The target was a type II toxin-antitoxin system PemK/MazF family toxin from Clostridium.

Target sequence: MKFKRNFYKGKVYKGDIFYANLGKRKQGSEQQGIRPVAILQNFGSSFVVAPMTSQVKNKMKVHTEIENSCLEKPSTILLEQITTIYRHQLSEKKGTLTNNEIKRLNRALVISLGLI

Starting minibinder, 70 residues: SVKEIGREFIKEVKKAKSVEEMQKLKDKWKKILLAEIKKMKNEKEKLKGIFDYLSVLFAYDITVFKFKNQ

The predicted pose of the binder on its target:
Amino acid sequence: MKFKRNFYKGKVYKGDIFYANLGKRKQGSEQQGIRPVAILQNFGSSFVVAPMTSQVKNKMKVHTEIENSCLEKPSTILLEQITTIYRHQLSEKKGTLTNNEIKRLNRALVISLGLI
Amino acid sequence: SVKEIGREFIKEVKKAKSVEEMQKLKDKWKKILLAEIKKMKNEKEKLKGIFDYLSVLFAYDITVFKFKNQ
């Protein structure tokens, strides 16, 4: 019962920024624990998300830098770490990407997957 | 189409007998799916293909979860 009270029950849209519990990840550089994520797709009780971090120092891939006021620091969306999470893993909505940030994200998706 | 290729991928994943086999199938079919998207005419179509591909990855994740919890 108490776990159900700890998760977000409102509407979730593409481009929303949430804190989410990513749990354990198998690769050491992958984001884990409670982290900000960008919502890429909503399947109702499940979501495809990309983690966000303020600590990226390397430019190995095209990352989408976000200076959204809902986050304390400029953050990077990590498209190489896209994963599926369940609704019960969402804890707090922090904000929503701007239309301009969504456009940059969409182009970064195409580039980061080697599709152009 | 990406959805059609994705359905074949999921059929193959459901035949696998271990998570390791499922991961090898994912690696193989990811290349096939991305190659299909790369052939699309423009960025708008490629973006639609990417979101179909994300749906396939979701179906894969659900299939792995069900296998682990059978």

Nothing was measured experimentally; all structures and binding effects are computational predictions.

## Variant 1: L54R/F58H

In binder helix 3, L54 lay against target V48, and F58 against target F43, S46 and T84. With L54R/F58H included, the binder was predicted to outbind the starting design by a wide margin, and it became the current lead.

R54 hydrogen-bonded to target Q41 and touched I82, although it sat near the like charge of target K14. H58 contacted target F43, V48 and T84 and hydrogen-bonded to S46. Binder S55 gained a hydrogen bond to target Q41, and binder F65 met target Y86. The added polar contacts may have helped, but this variant did not separate the two mutations.

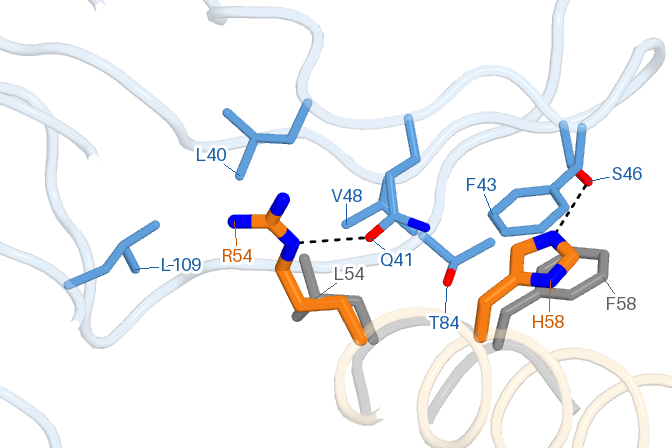
L54R/F58H near target Q41, F43, S46, V48 and T84, with old side chains gray, new ones orange and target residues blue. The close-ups each come from a single predicted structure, whose polar contacts are dashed; the description keeps to bonds found in a majority of the models.

## Variant 2: L47S

Binder L47, in helix 3, rested on N106 and V110 of a target helix. The model indicated that L47S greatly weakened the interface, and the mutation was dropped. No reliable bound arrangement emerged. Serine was probably too small and polar to cover the valine as leucine had.

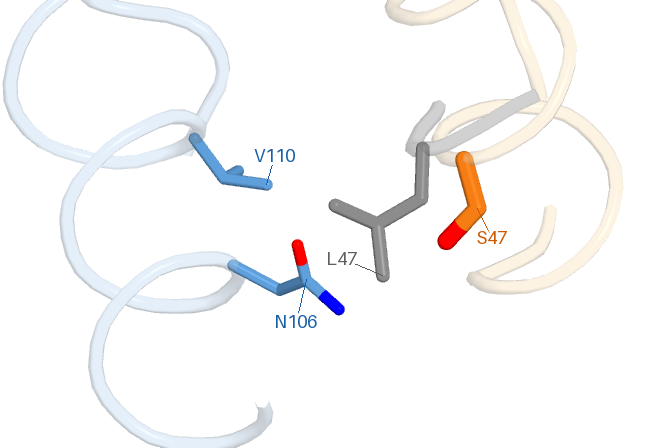
L47S overlaid on the earlier pose, beside target N106 and V110.

## Variant 3: H58G

Binder H58 sat among target F43, V48 and T84 and hydrogen-bonded to S46. When the binder was modified through H58G, its predicted affinity fell far below that of the current lead, so histidine stayed. The variant could not be placed with confidence. Glycine removed the whole side chain and may also have destabilized helix 3.

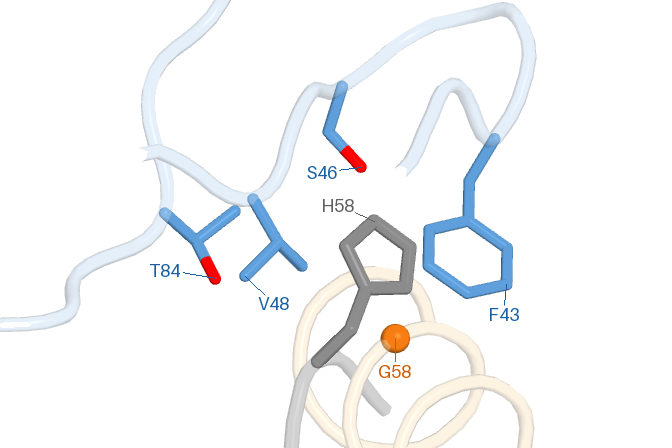
H58G with target F43, S46, V48 and T84.

## Variant 4: Y60F

Binder Y60, in helix 3, had no persistent contact with the target. The computed verdict on Y60F was neutral, and it was not adopted. F60 likewise formed no lasting contact, suggesting that the hydroxyl contributed little to the interface.

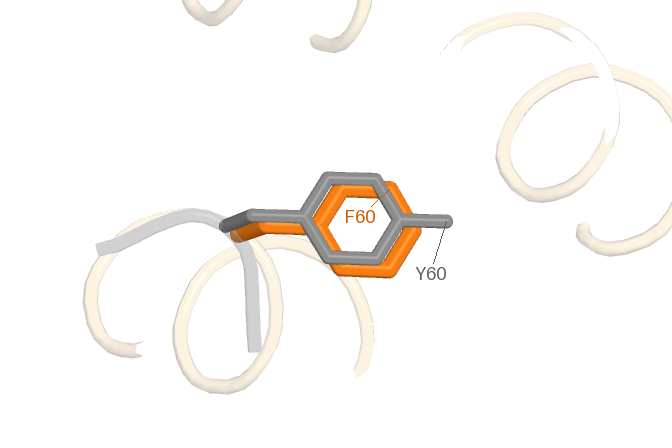
Y60F, with no target residue near enough to draw.

## Variant 5: F51T

The ring of binder F51, in helix 3, lay against target Q41. With F51T, the modelled association seemed to deteriorate, and phenylalanine was retained. T51 made a backbone hydrogen bond to Q41, which apparently did not make up for the broad packing surface of the ring.

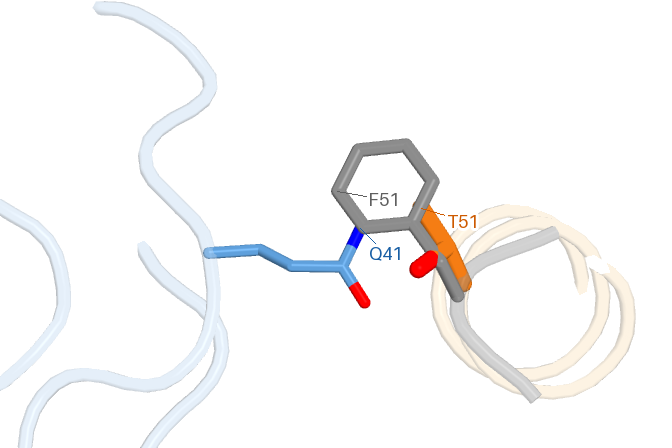
F51T beside target Q41.

## Variant 6: L34M

Binder L34, in helix 2, touched target L113. The predicted affinity of the L34M variant was lower than that of the current lead, and it was set aside. M34 reached both target L113 and L115, and binder L47 gained contact with target L109, so the contacts did not explain the loss.

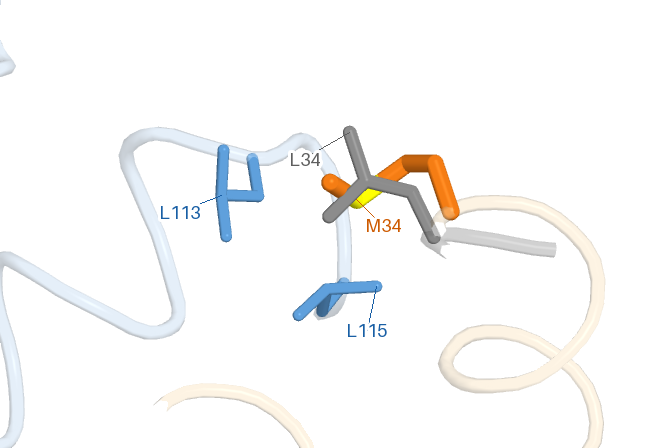
L34M with target L113 and L115.

## Variant 7: D61E

Binder D61, in helix 3, lay against target T84 and hydrogen-bonded to it. Carrying D61E, the binder was expected to underperform the current lead badly, so aspartate stayed. E61 held no stable contact, binder H58 lost its packing with target V48 and T84, and binder I62 lost target Y86. Since the charge was unchanged, the extra length probably disturbed the fit along this target strand.

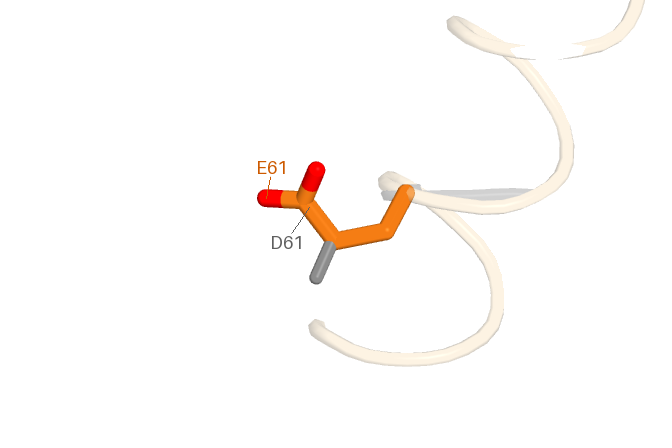
D61E with the old binder overlaid on the new pose and no target residue near enough to draw.

## Variant 8: E43Y/I50Q

In binder helix 3, E43 formed a salt bridge with target R107, while I50 nestled among target L109, V110, L113 and L115. According to the model, E43Y/I50Q severely weakened the interface, and the pair was rejected. No dependable complex was obtained. Either losing the salt bridge or placing a polar amide in a hydrophobic patch could have been responsible.

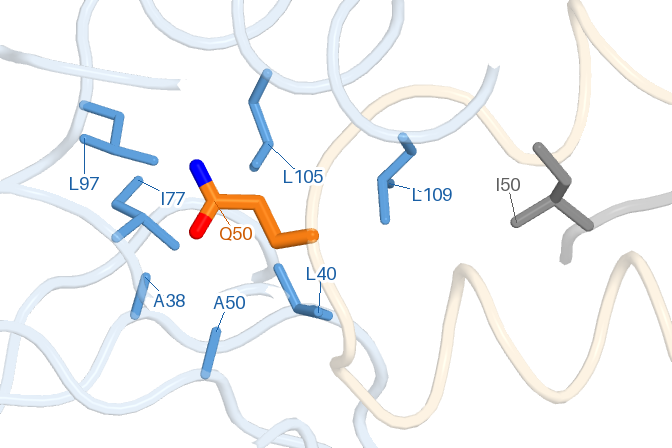
I50Q overlaid on the earlier pose, with target residues including L40, L105 and L109.

## Variant 9: E43Y

Binder E43, the salt-bridge partner of target R107, was next mutated alone. Through E43Y, predicted affinity rose, and this variant became the current lead. Y43 lay against target V110, suggesting that nonpolar coverage was worth more here than the charge pair. The result also pointed to I50Q as the damaging mutation in variant 8.

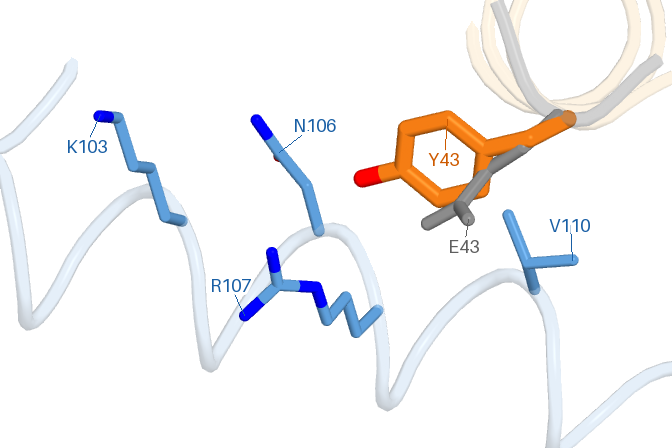
E43Y with target K103, N106, R107 and V110.

## Variant 10: S55Y/I62S

In binder helix 3, S55 hydrogen-bonded to target Q41 and touched F43, while I62 leaned on target Y86. With S55Y/I62S, the computed association deteriorated sharply, and neither mutation was kept. The binder's position became uncertain. Tyrosine may have crowded a small site, or serine may have left Y86 uncovered, but the effects were not separated.

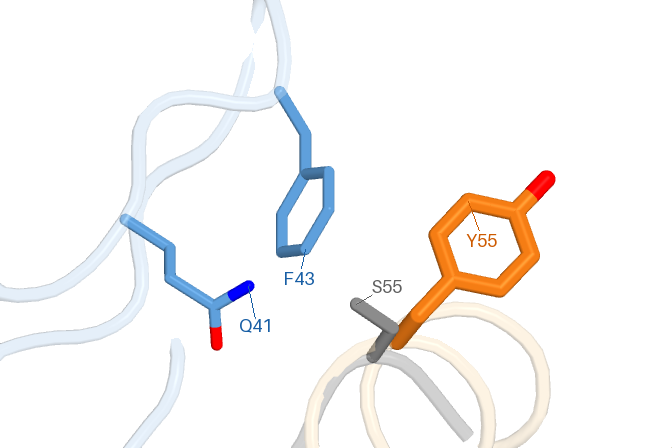
S55Y with target Q41 and F43.

## Variant 11: R54L

In the current lead, binder R54 contacted target I82. The R54L variant, which restored the starting residue, had a higher predicted affinity and became the current lead.

L54 kept the I82 contact. Binder Y43 and D61 gained hydrogen bonds to the backbone of target R107 and T84, respectively, and binder S55 added a backbone hydrogen bond to target Q41. Binder L47 lost contact with target V110. Leucine plausibly suited its nonpolar neighbor better than arginine did, which suggested that F58H had driven the gain in variant 1.

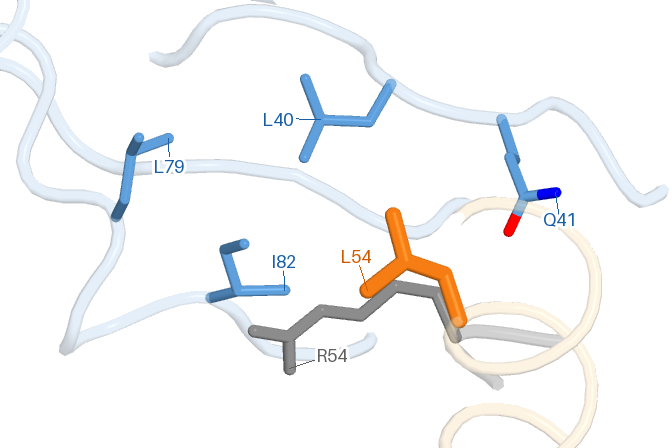
R54L with target L40, Q41, L79 and I82.

## Variant 12: I37L

Binder I37, in helix 2, touched target L115. With I37L included, the binder was predicted to track the current lead closely, and the mutation was not carried forward. L37 kept that contact, although binder D61 lost its hydrogen bond to the backbone of target T84. Either aliphatic shape appeared to serve.

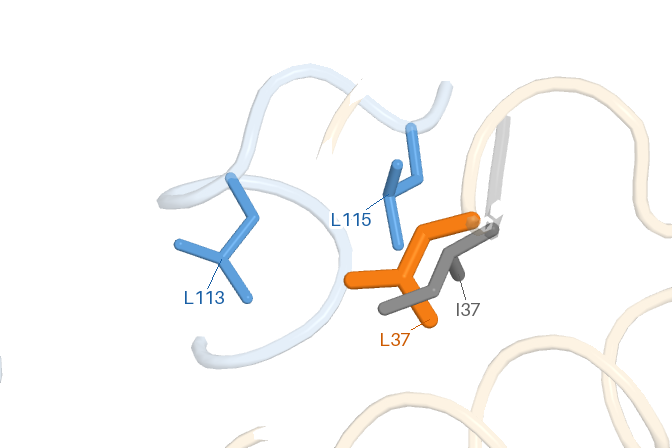
I37L with target L113 and L115.

## Variant 13: L57F

Binder L57, in helix 3, only grazed target T84. The model indicated that L57F left interface strength about the same, and leucine stayed. F57 was similarly peripheral, which probably explained the tolerance, although binder S55 lost a hydrogen bond to target Q41.

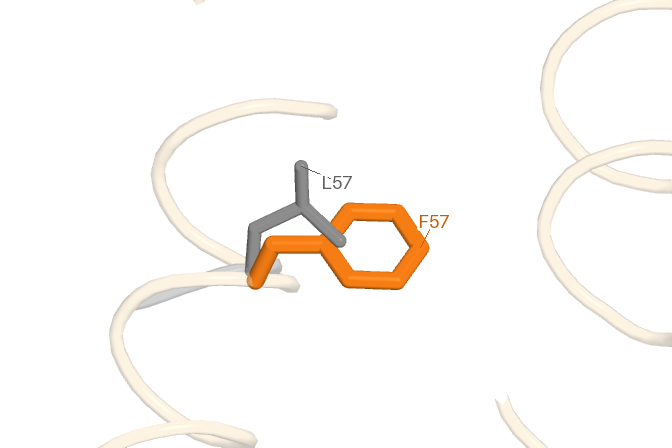
L57F, with no target residue within drawing range.

## Variant 14: F65N

Binder F65, late in helix 3, rested against target Y86. The predicted verdict on F65N was neither gain nor loss, and the current lead stood. N65 hydrogen-bonded to Y86, while binder D61 lost its bond to the backbone of target T84. A polar contact apparently could replace ring packing here.

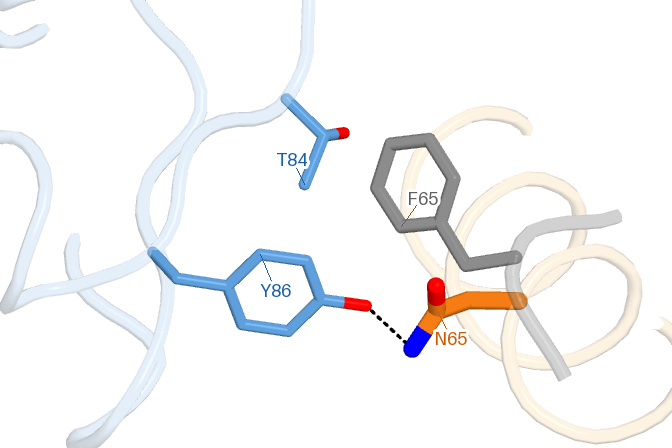
F65N with target T84 and Y86.

## Variant 15: I62L

Binder I62 also contacted target Y86. With I62L, the modelled association seemed to hold, but the mutation was not adopted. L62 preserved the contact, probably because it offered a similar hydrophobic surface.

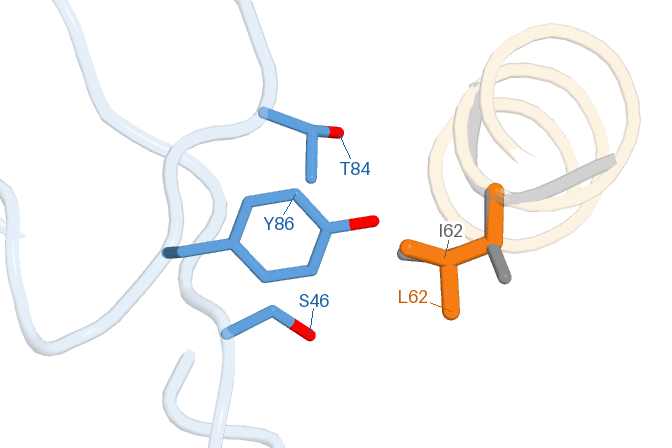
I62L with target S46, T84 and Y86.

## Variant 16: K38F

Binder K38, in helix 2, brushed target loop residues G114 and L115. The computed affinity of the K38F variant was about the same as that of the current lead, which was retained. F38 settled against L115, but extra packing at this edge seemed to add little.

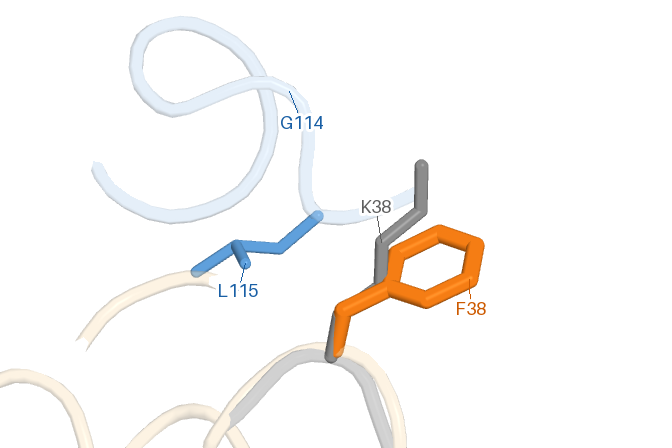
K38F with target G114 and L115.

## Variant 17: K46F/S55Y

In binder helix 3, K46 hydrogen-bonded to the backbone of target L115 and touched I116, while S55 hydrogen-bonded to target Q41 and touched F43. With K46F/S55Y present, the binder was predicted to underperform the current lead, and the pair was dropped.

F46 contacted target V110, L115 and I116, Y55 remained against target F43, and binder K38 gained packing with target L115. The hydrogen bonds from both mutated positions disappeared, which may have outweighed the added packing. Neither mutation was tested alone.

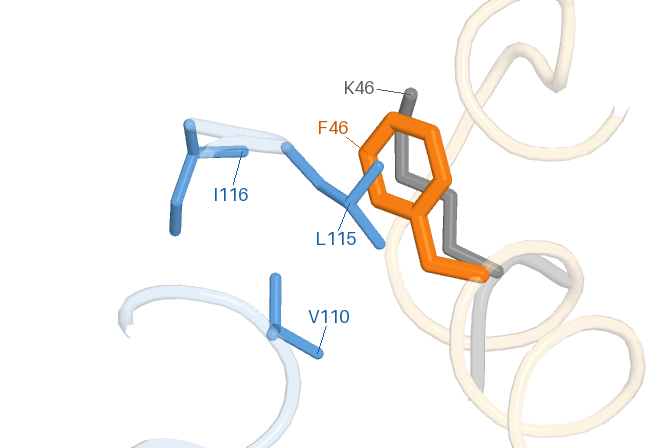
K46F with target V110, L115 and I116.

## Final design

The best design overall was variant 11, which differed from the start by E43Y/F58H. It was predicted to bind far better than the starting design, with a confidently modelled interface.

Final sequence: SVKEIGREFIKEVKKAKSVEEMQKLKDKWKKILLAEIKKMKNYKEKLKGIFDYLSVLHAYDITVFKFKNQ

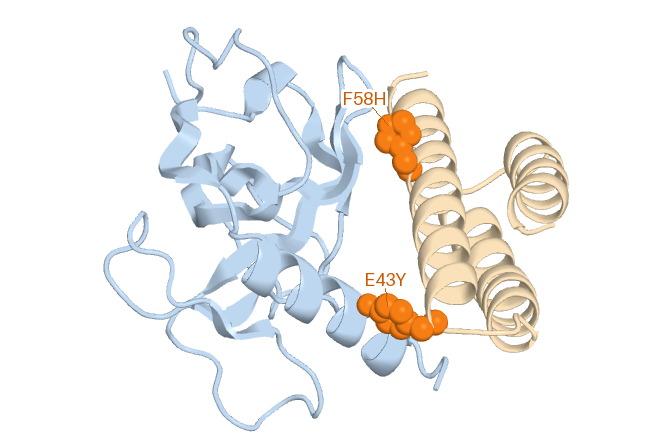
The final complex, with the target pale blue, the binder pale orange and the E43Y/F58H side chains as orange spheres.

## What the target wants from a binder

The predictions favored an interface carried by binder helix 3 across two target surfaces. Against the target's C-terminal helix and tail, they favored tyrosine at binder position 43 and hydrophobic side chains at 47 and 50, supported from helix 2 by leucine at 34 and isoleucine or leucine at 37. Against the target strands, they favored phenylalanine at 51, leucine over arginine at 54, a ring able to hydrogen-bond (histidine) at 58 and the short reach of aspartate at 61. Binder positions 38, 57, 60 and 65 tolerated the replacements tried.

The predictions disfavored small or polar replacements at binder positions 47, 50 and 51, glycine at 58, glutamate at 61 and methionine at 34. More tentatively, because the losses came from paired mutations, they favored keeping hydrogen-bonding lysine at 46, serine rather than bulky tyrosine at 55, and an aliphatic side chain at 62.